Researcher: The target is a DUF6841 domain-containing protein from Alteromonadales, with this sequence: MKAHLKYSIAALLCGCFTFSTQPQSEPLKPQTNTSASQEVKNIEAFFEAYMAKYNHYISQNEFKSQPYLYHDSIMVMSSSVKPYVIDAEAFYVQTQRFLDNLEKQGVRRIDWDDVNIKILDKNLAMSSNTAVRYDENNAVFNRVGVTFMLRKQESEWRITSFTVHDEGGVIKL

The starting binder is a nanobody: QLQLVESGGGLVQAGGSMRLSCAASRNIFEVEMGWHRQAPGKQRELVAKIFFRMANYADSVKGRFTISRDNTKNTVYLQMNSLKVEDTAVYYCAAQFWFAPEPYWGQGTQVTVSS

This is the structural model for those sequences.
Amino acid sequence: MKAHLKYSIAALLCGCFTFSTQPQSEPLKPQTNTSASQEVKNIEAFFEAYMAKYNHYISQNEFKSQPYLYHDSIMVMSSSVKPYVIDAEAFYVQTQRFLDNLEKQGVRRIDWDDVNIKILDKNLAMSSNTAVRYDENNAVFNRVGVTFMLRKQESEWRITSFTVHDEGGVIKL
Amino acid sequence: QLQLVESGGGLVQAGGSMRLSCAASRNIFEVEMGWHRQAPGKQRELVAKIFFRMANYADSVKGRFTISRDNTKNTVYLQMNSLKVEDTAVYYCAAQFWFAPEPYWGQGTQVTVSS
């Protein structure tokens, strides 16, 4: 990766050099792979790890410490719950209660039925997903829509907010 | 803001039946709904709860009470049969979202069972 040359015009007094440009006309001009394309793959891997962590809890009653899925705190809401901010540790406690309740209903596995990612900039993304829950016979228990905001922290994607809604509200990107 | 309004309480003779309703002001998608009761001088206790397809009941009401929900009307019901004097209480509707720290409560409806 080429370092982005940020320099003050005053520091470069040679009139023969200054080209502003836009960006970078670039010896590697048309790249076949962009940083946005790689970040989509990184977020896909994040969501795979998300379900691995949740399914490990469903099978073993334990959240592993890694990977971290959330920022220090997240904002959550739904149609019926006004926005509120909860720290990640407290949110994991609420999630454990929820997963225990799903297990009592006969749910044995959850997965992403659909993942639709939009990179907003280098450090921000959104995703509109369908989660599907399965019983012990691999029959579909239900589906639910989830919309995430993601923010990169120290090179890793983390959830900063989400809302749960009907699967019909999932946005195909 | 989600609001829960209970109705259907009143006076009923022992052995009789009564149906309570709880209307929610917003959809109850992915919400565990429940009925609790509080008799005079006692702590509030769970009576019944329903999450998706599964209901759970306190031992004291199993076989006599049935919880159900109608998501198209955002309403939860408690059918109470074979009522006993000890069922006399204020009955409260509760809604627990899985990601919320605390439940939402209704204001309650009085059920009085006379001998």

How does it sit on the target?

Modeller: All structures and binding effects here are computed, not measured. Numbering runs sequentially along each chain, without an antibody scheme.

In the binder's CDR1 loop, Phe29 and Glu30 cover target Val144 and Val164, and Glu30 forms a salt bridge with target Arg133. CDR2 lies against target Phe141 and the helix carrying Phe98, Leu102 and Gln105. In CDR3, Trp98 meets target Phe91 and Phe98, while Phe99 rests against target Val76, Val81 and Tyr84. This design is our initial baseline.

Researcher: The first candidate has R26H and F51L. Binder Arg26 hydrogen-bonds to the target's Ser79 backbone, and Phe51 contacts target Phe98, Asn101, Leu102 and Gln105. Is complex formation favoured or disfavoured?

Modeller: Disfavoured, in the prediction, so the baseline stays. His26 touches target Ser79 and Ser80 without the hydrogen bond, and Leu51 keeps only target Asn101 and a backbone bond to Gln105. Either loss could be responsible.

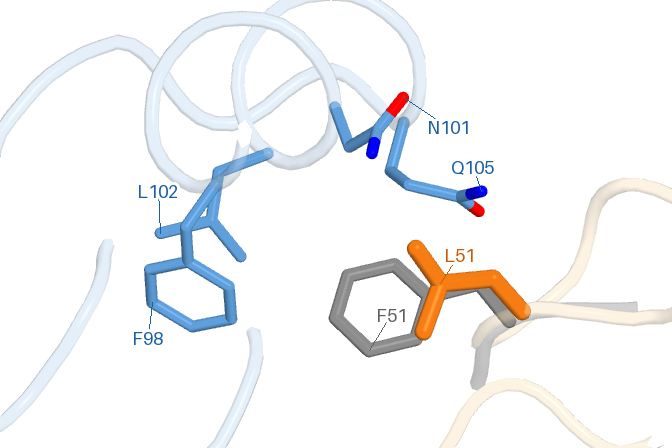
F51L beside target Phe98, Asn101, Leu102 and Gln105, with the old side chain gray, the new one orange and target residues blue. The close-ups each come from a single predicted structure, whose polar contacts are dashed; the discussion ignores those that don't recur across predictions.

Researcher: Next come F29L, E32T and F52Y. Binder Phe29 covers target Val144 and Val164, Glu32 hydrogen-bonds to target Asn101, and Phe52 touches target Leu102 and Phe141. Does binding improve over the baseline?

Modeller: No, predicted binding declines sharply. No reliable pose emerges, so contacts cannot tell us which mutation is at fault.

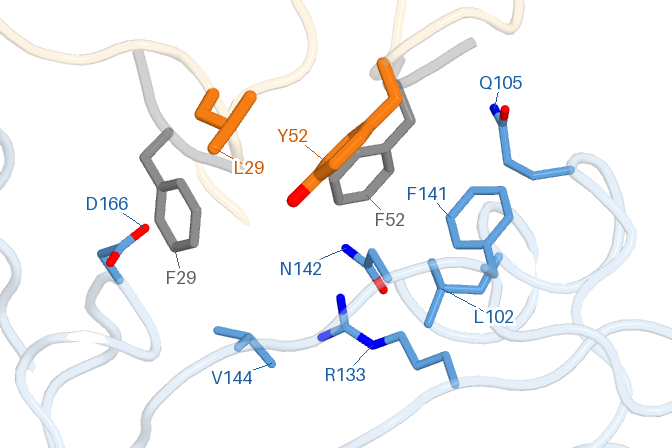
F52Y and F29L overlaid on the baseline pose, near target Leu102, Phe141 and Val144.

Researcher: F29I changes that same phenylalanine, while F99W replaces the binder ring against target Val76, Met77, Val81 and Tyr84. Do they weaken binding?

Modeller: Yes, greatly, according to the model, which cannot place this candidate with confidence. Both mutations remain hydrophobic, so shape may be the problem.

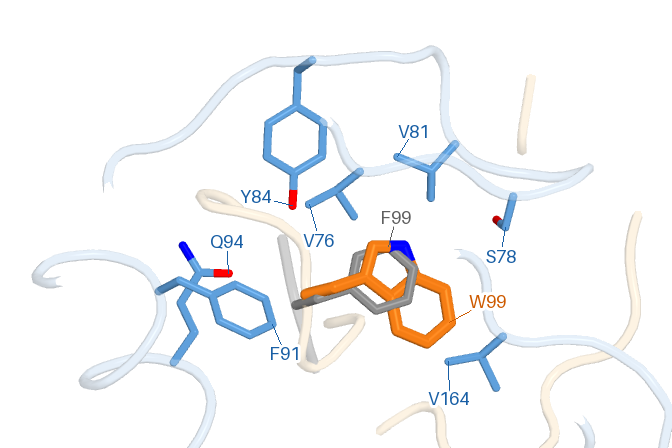
F99W among target Val76, Val81, Tyr84 and Phe91.

Researcher: Binder Val31 has no steady target contact, and Phe52 lies against target Leu102 and Phe141. Tell me if V31A with F52Y compromises binding.

Modeller: It doesn't; it strengthens predicted binding, and both mutations enter the baseline. Tyr52 keeps target Phe141, leaves Leu102 and hydrogen-bonds to Asn142, while CDR3 gains contacts with target Ser78 and Val81. The hydroxyl may suit this polar edge, although Ala31, still without a steady contact, could help by altering the loop's shape.

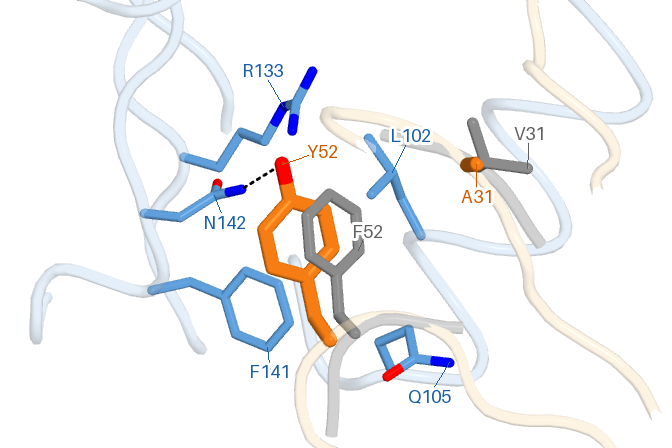
F52Y and V31A, with target Leu102, Phe141 and Asn142.

Researcher: R26N and E30W replace the binder's hydrogen-bond partner for target Ser79 and its salt-bridge partner for target Arg133. Would you estimate that they strengthen, weaken or preserve binding?

Modeller: They weaken it severely, by this estimate, and leave the pose uncertain. Tryptophan is bulky and cannot replace glutamate's charge, which is a plausible cause, though Asn26 may contribute.

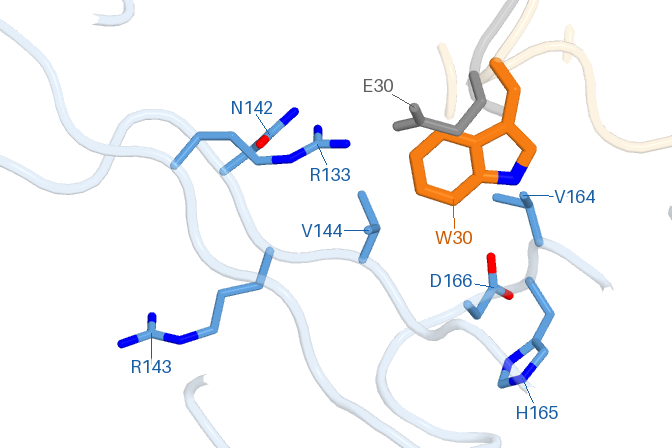
E30W near target Arg133, Val144 and Val164.

Researcher: Consider F29D, F51L and Y52F. Binder Phe29 covers target Val144 and Val164, Phe51 leans on the target helix, and Tyr52 bonds to target Asn142. Comment on whether the set favours or disfavours binding.

Modeller: It strongly disfavours modelled binding, with no dependable pose. Burying aspartate's charge against valines would probably be costly, but that mutation is not isolated here.

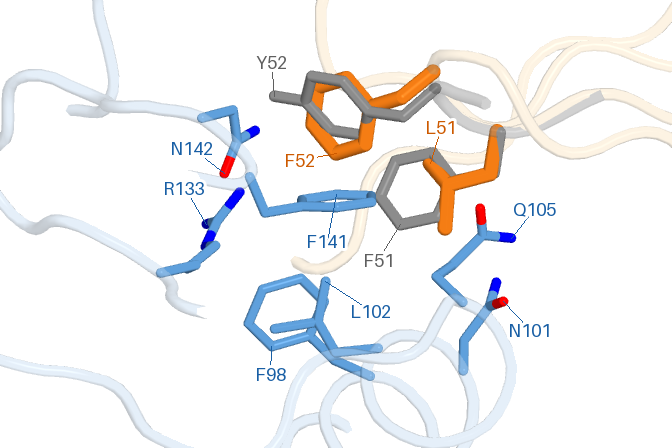
F51L and Y52F superimposed on the baseline pose, beside target Phe98, Gln105, Phe141 and Asn142.

Researcher: Binder Arg26 bonds to target Ser79, Pro101 touches target Tyr84, and Tyr104 touches target Val81. Is complex formation favoured by R26T, P101W and Y104N?

Modeller: It is heavily disfavoured in the calculation, and the new contacts are unresolved. Replacing a rigid proline with a large tryptophan might disturb CDR3, among other possibilities.

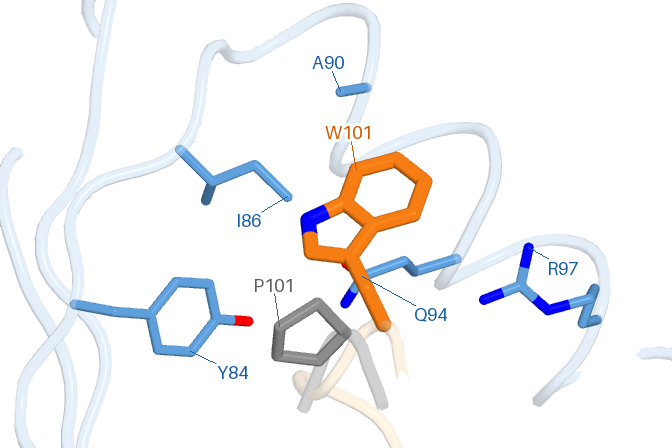
P101W laid onto the baseline pose, near target Tyr84, Gln94 and Arg97.

Researcher: Now take N27W and Y104T. Binder Asn27 hydrogen-bonds to target Ser79 and, through its backbone, Ser80, while Tyr104 meets target Val81. Does this candidate bind better than the baseline?

Modeller: Yes, predicted binding improves, and both mutations carry forward. Trp27 loses the Ser79 bond, keeps the backbone bond and covers target Val144, Val164, His165 and Asp166. Binder Phe29 shifts from those valines to target Asn142, and Thr104 makes no steady contact. The broad indole ring probably suits the valine patch, though the two mutations cannot be credited separately.

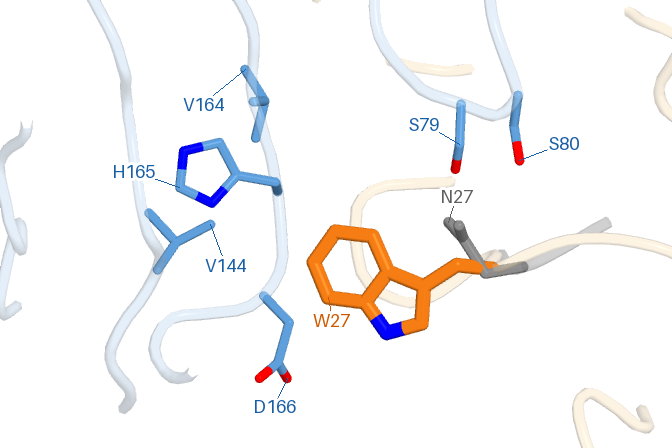
N27W with target Ser80, Val144, Val164, His165 and Asp166.

Researcher: In this baseline, binder Glu30 pairs with target Arg133, Phe51 touches target Phe98 and Asn101, and Phe99 meets target Val76, Ser78, Val81 and Val164. Do E30M, F51M and F99V weaken binding?

Modeller: Yes, the expected loss is large, and no trustworthy arrangement is found. Removing a charge and two rings at once may sacrifice both the salt bridge and close packing.

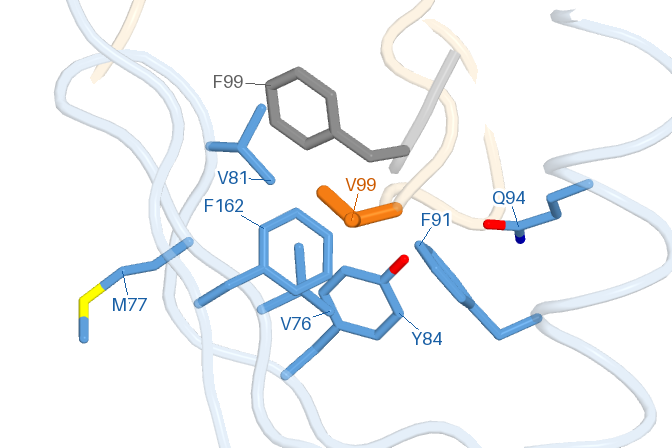
F99V overlaid on the baseline pose, among target Val76, Val81 and Tyr84.

Researcher: Binder Phe51 also makes a backbone bond to target Gln105, and Met54 rests on target Lys104 and Gln105. Tell me whether F51Y with M54F compromises binding.

Modeller: Yes, computed binding is badly compromised. Tyr51 touches target Asn101, Leu102 and Gln105 but loses Phe98 and the backbone bond, while Phe54 retains only Gln105. Binder Tyr52 also loses target Phe98 and Leu102, suggesting that the bulkier pair shifts CDR2 on the helix.

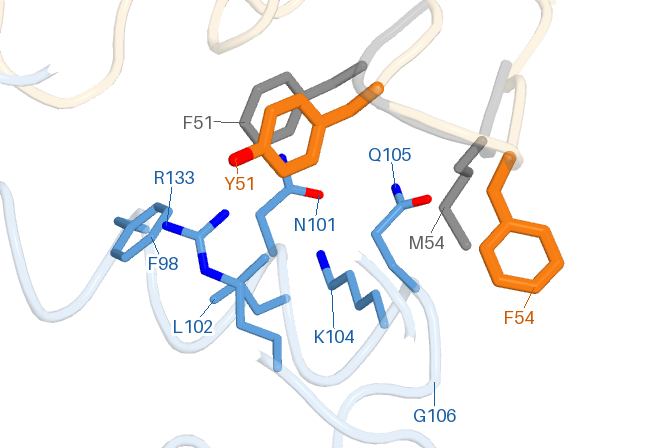
F51Y and M54F beside target Phe98, Asn101, Lys104 and Gln105.

Researcher: Binder Trp27 covers the target's valine patch, and Trp98 meets target Phe91 and Phe98. What is your best estimate for W27R with W98L?

Modeller: Much weaker binding, by this estimate. Without a credible pose, I can only infer that a charged arginine and a smaller leucine replace those broad hydrophobic contacts poorly.

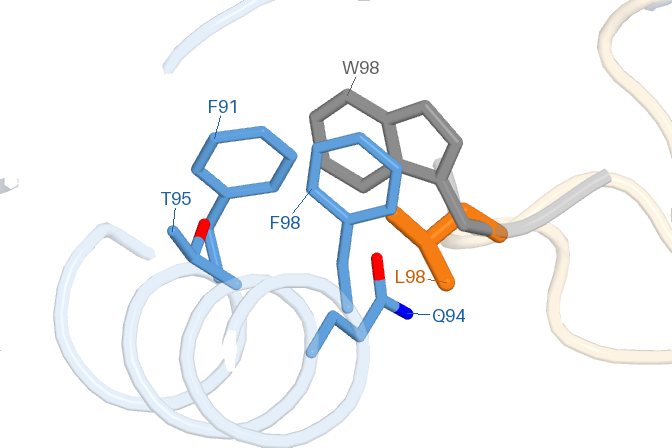
W98L placed on the baseline pose, facing target Phe91, Thr95 and Phe98.

Researcher: E30Y changes the binder's partner for target Arg133, and W98N changes its ring against target Phe91 and Phe98. Does the pair favour or disfavour binding?

Modeller: It markedly disfavours predicted binding, and the placement is uncertain. Tyrosine cannot form a salt bridge, and asparagine offers little to an aromatic surface, so either could account for it.

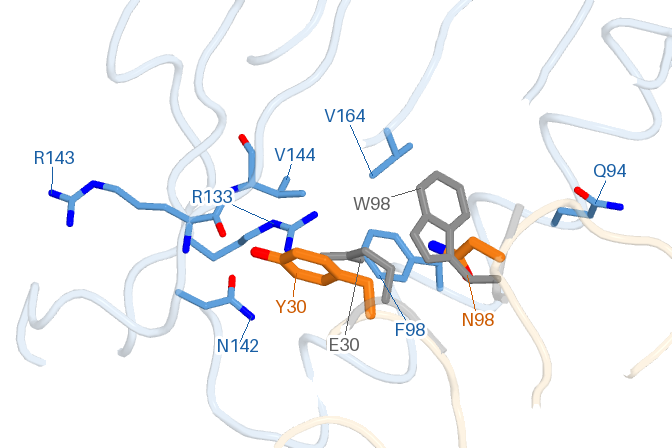
E30Y and W98N overlaid on the baseline pose, with target Phe98, Arg133 and Val144.

Researcher: Binder Tyr52 now touches target Phe98, Leu102, Gln105 and Phe141 and hydrogen-bonds to Arg133. Trp98 still meets target Phe91 and Phe98. Is complex formation favoured by Y52R with W98P?

Modeller: Strongly disfavoured, the model says, without settling on a pose. Arg52 might be repelled by target Arg133, while proline removes an aromatic face and could bend CDR3.

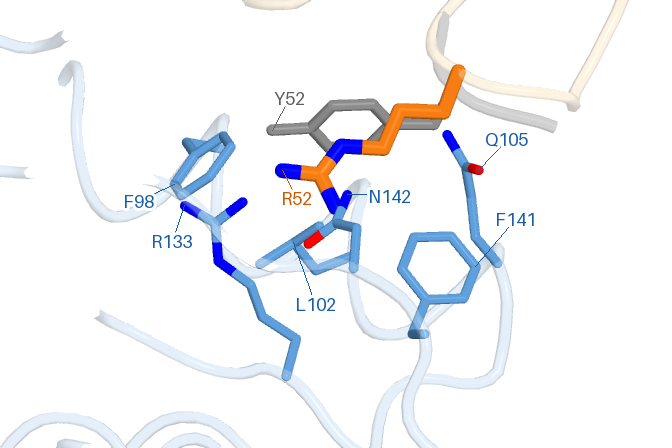
Y52R superimposed on the baseline pose, near target Leu102, Arg133 and Phe141.

Researcher: Another candidate combines E30Y, R53Y and W98L. Binder Glu30 and Trp98 sit as before, and Arg53 hydrogen-bonds to target Gln105 and the Phe141 backbone. Is binding improved?

Modeller: No, expected binding falls steeply, with no reliable contacts to inspect. E30Y and W98L each recur from poorly ranked candidates, which casts suspicion on them but says little about Tyr53.

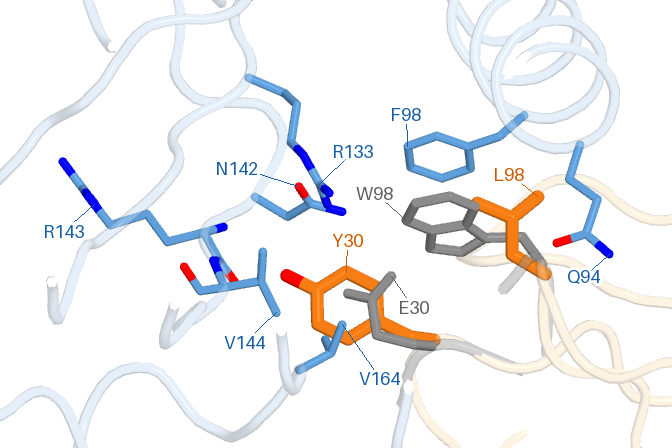
E30Y and W98L laid onto the baseline pose, with target Phe98, Arg133 and Val164.

Researcher: Y52L and W98M replace two binder rings that share target Phe98, with Tyr52 also bonding to target Arg133. Do they weaken binding?

Modeller: Yes, by a wide predicted margin. Leu52 keeps only target Gln105 and Phe141, and Met98 only target Phe98, which binder Phe51 no longer reaches. Hydrophobic character alone seems insufficient; flat rings may be needed to span this surface.

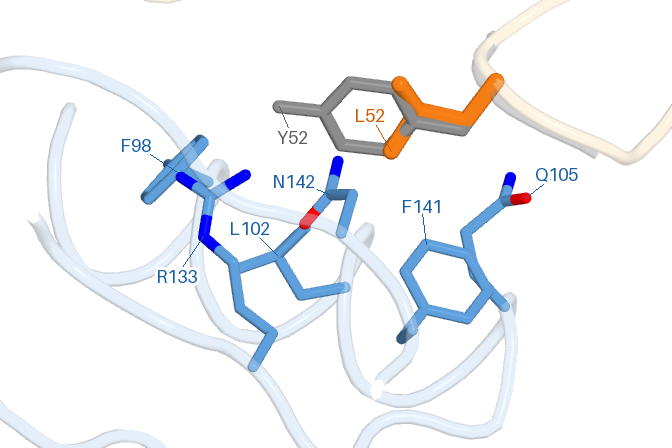
Y52L among target Phe98, Leu102, Gln105 and Phe141.

Researcher: Next are F51L, Y52F and F99Y. Binder Phe51 touches target Phe98 and Asn101, Tyr52 bonds to target Arg133, and Phe99 lies beside target Ser78 among valines. Tell me if these compromise binding.

Modeller: They don't; modelled binding strengthens, and this becomes the baseline. Tyr99 keeps its predecessor's contacts, adds a hydrogen bond to target Ser78 and reaches Phe91. Leu51 preserves its position's contacts, and Phe52 gives up only the Arg133 bond. A hydroxyl finding a partner in a mostly hydrophobic pocket is the likeliest gain, though no candidate isolates it.

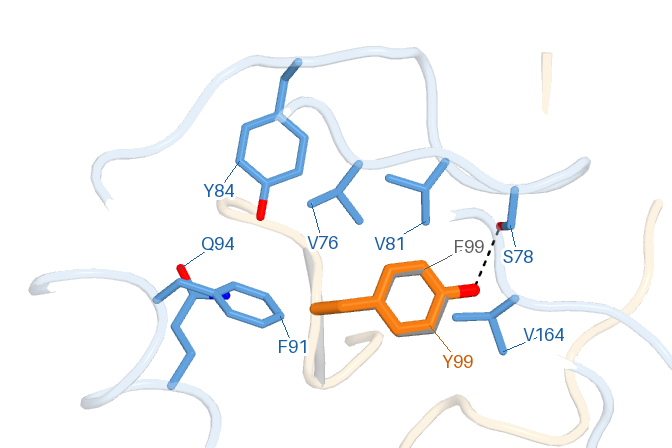
F99Y with target Val76, Ser78, Val81 and Phe91.

Researcher: Binder Trp27 covers the target's valine patch, Glu30 pairs with target Arg133, and Arg53 holds target Phe141. Do you estimate that W27Y, E30D and R53Y strengthen, weaken or preserve binding?

Modeller: They weaken it greatly, by this estimate, and no convincing pose remains. Aspartate keeps the charge but may be too short for the salt bridge; the other mutations could matter as much.

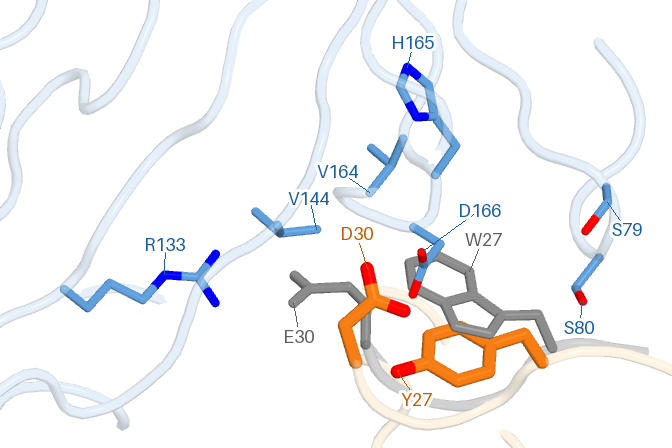
W27Y and E30D overlaid on the baseline pose, near target Arg133, Val144 and Val164.

Researcher: Binder Leu51 touches target Phe98 and Asn101, and Tyr99 fills the pocket by target Ser78. Comment on whether L51G with Y99Q favours or disfavours binding.

Modeller: It disfavours predicted binding. Gly51 only grazes target Gln105. Gln99 keeps target Val76, Val81 and the backbone bond to Tyr84, but loses Ser78, Phe91 and Val164. Thinner packing at both positions probably explains the decline.

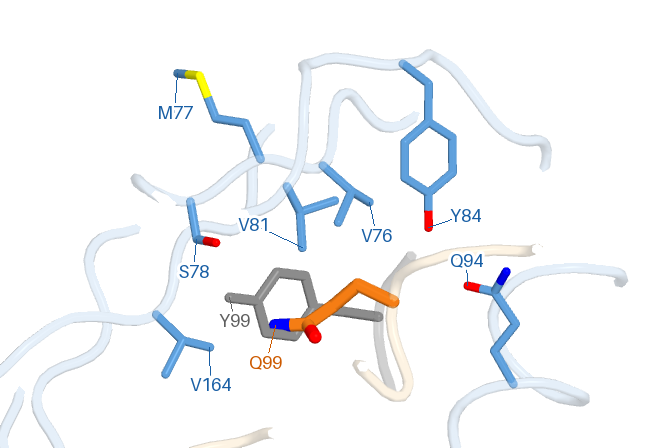
Y99Q beside target Val76, Ser78, Val81 and Tyr84.

Researcher: Which design ranks best overall?

Modeller: The candidate carrying N27W, V31A, F51L, F99Y and Y104T, with position 52 back at phenylalanine. It is predicted to bind far better than the start, with a confidently modelled interface. Its sequence is: QLQLVESGGGLVQAGGSMRLSCAASRWIFEAEMGWHRQAPGKQRELVAKILFRMANYADSVKGRFTISRDNTKNTVYLQMNSLKVEDTAVYYCAAQFWYAPEPTWGQGTQVTVSS

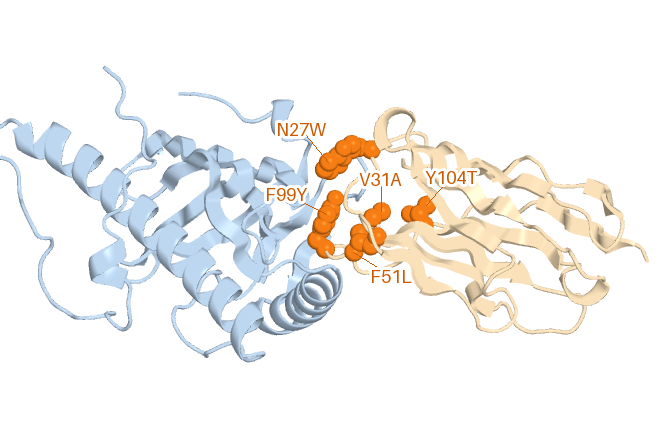
The whole final complex, with the target pale blue, the binder pale orange and side chains that differ from the start as orange spheres.

Researcher: So what does this target want from a binder?

Modeller: The predictions favour aromatic rings on all three loops. Binder Trp27 covers target Val144 and Val164, phenylalanine or tyrosine at 52 spans the target helix and Phe141, and Trp98 meets target Phe91 and Phe98. Binder Tyr99 fills a hydrophobic pocket while bonding to target Ser78. Around these, the best designs keep their polar links: Glu30 to target Arg133, and Arg26 and Arg53 to the target's backbone. Binder position 51 accepts phenylalanine or leucine in a suitable setting, while 31 and 104 need no steady contact.

The predictions argue against replacing binder Glu30, trading the rings at 27, 29, 52, 98 or 99 for non-aromatic side chains, and enlarging 51 and 54 together. Because every candidate combines mutations, each preference at a single position remains an inference.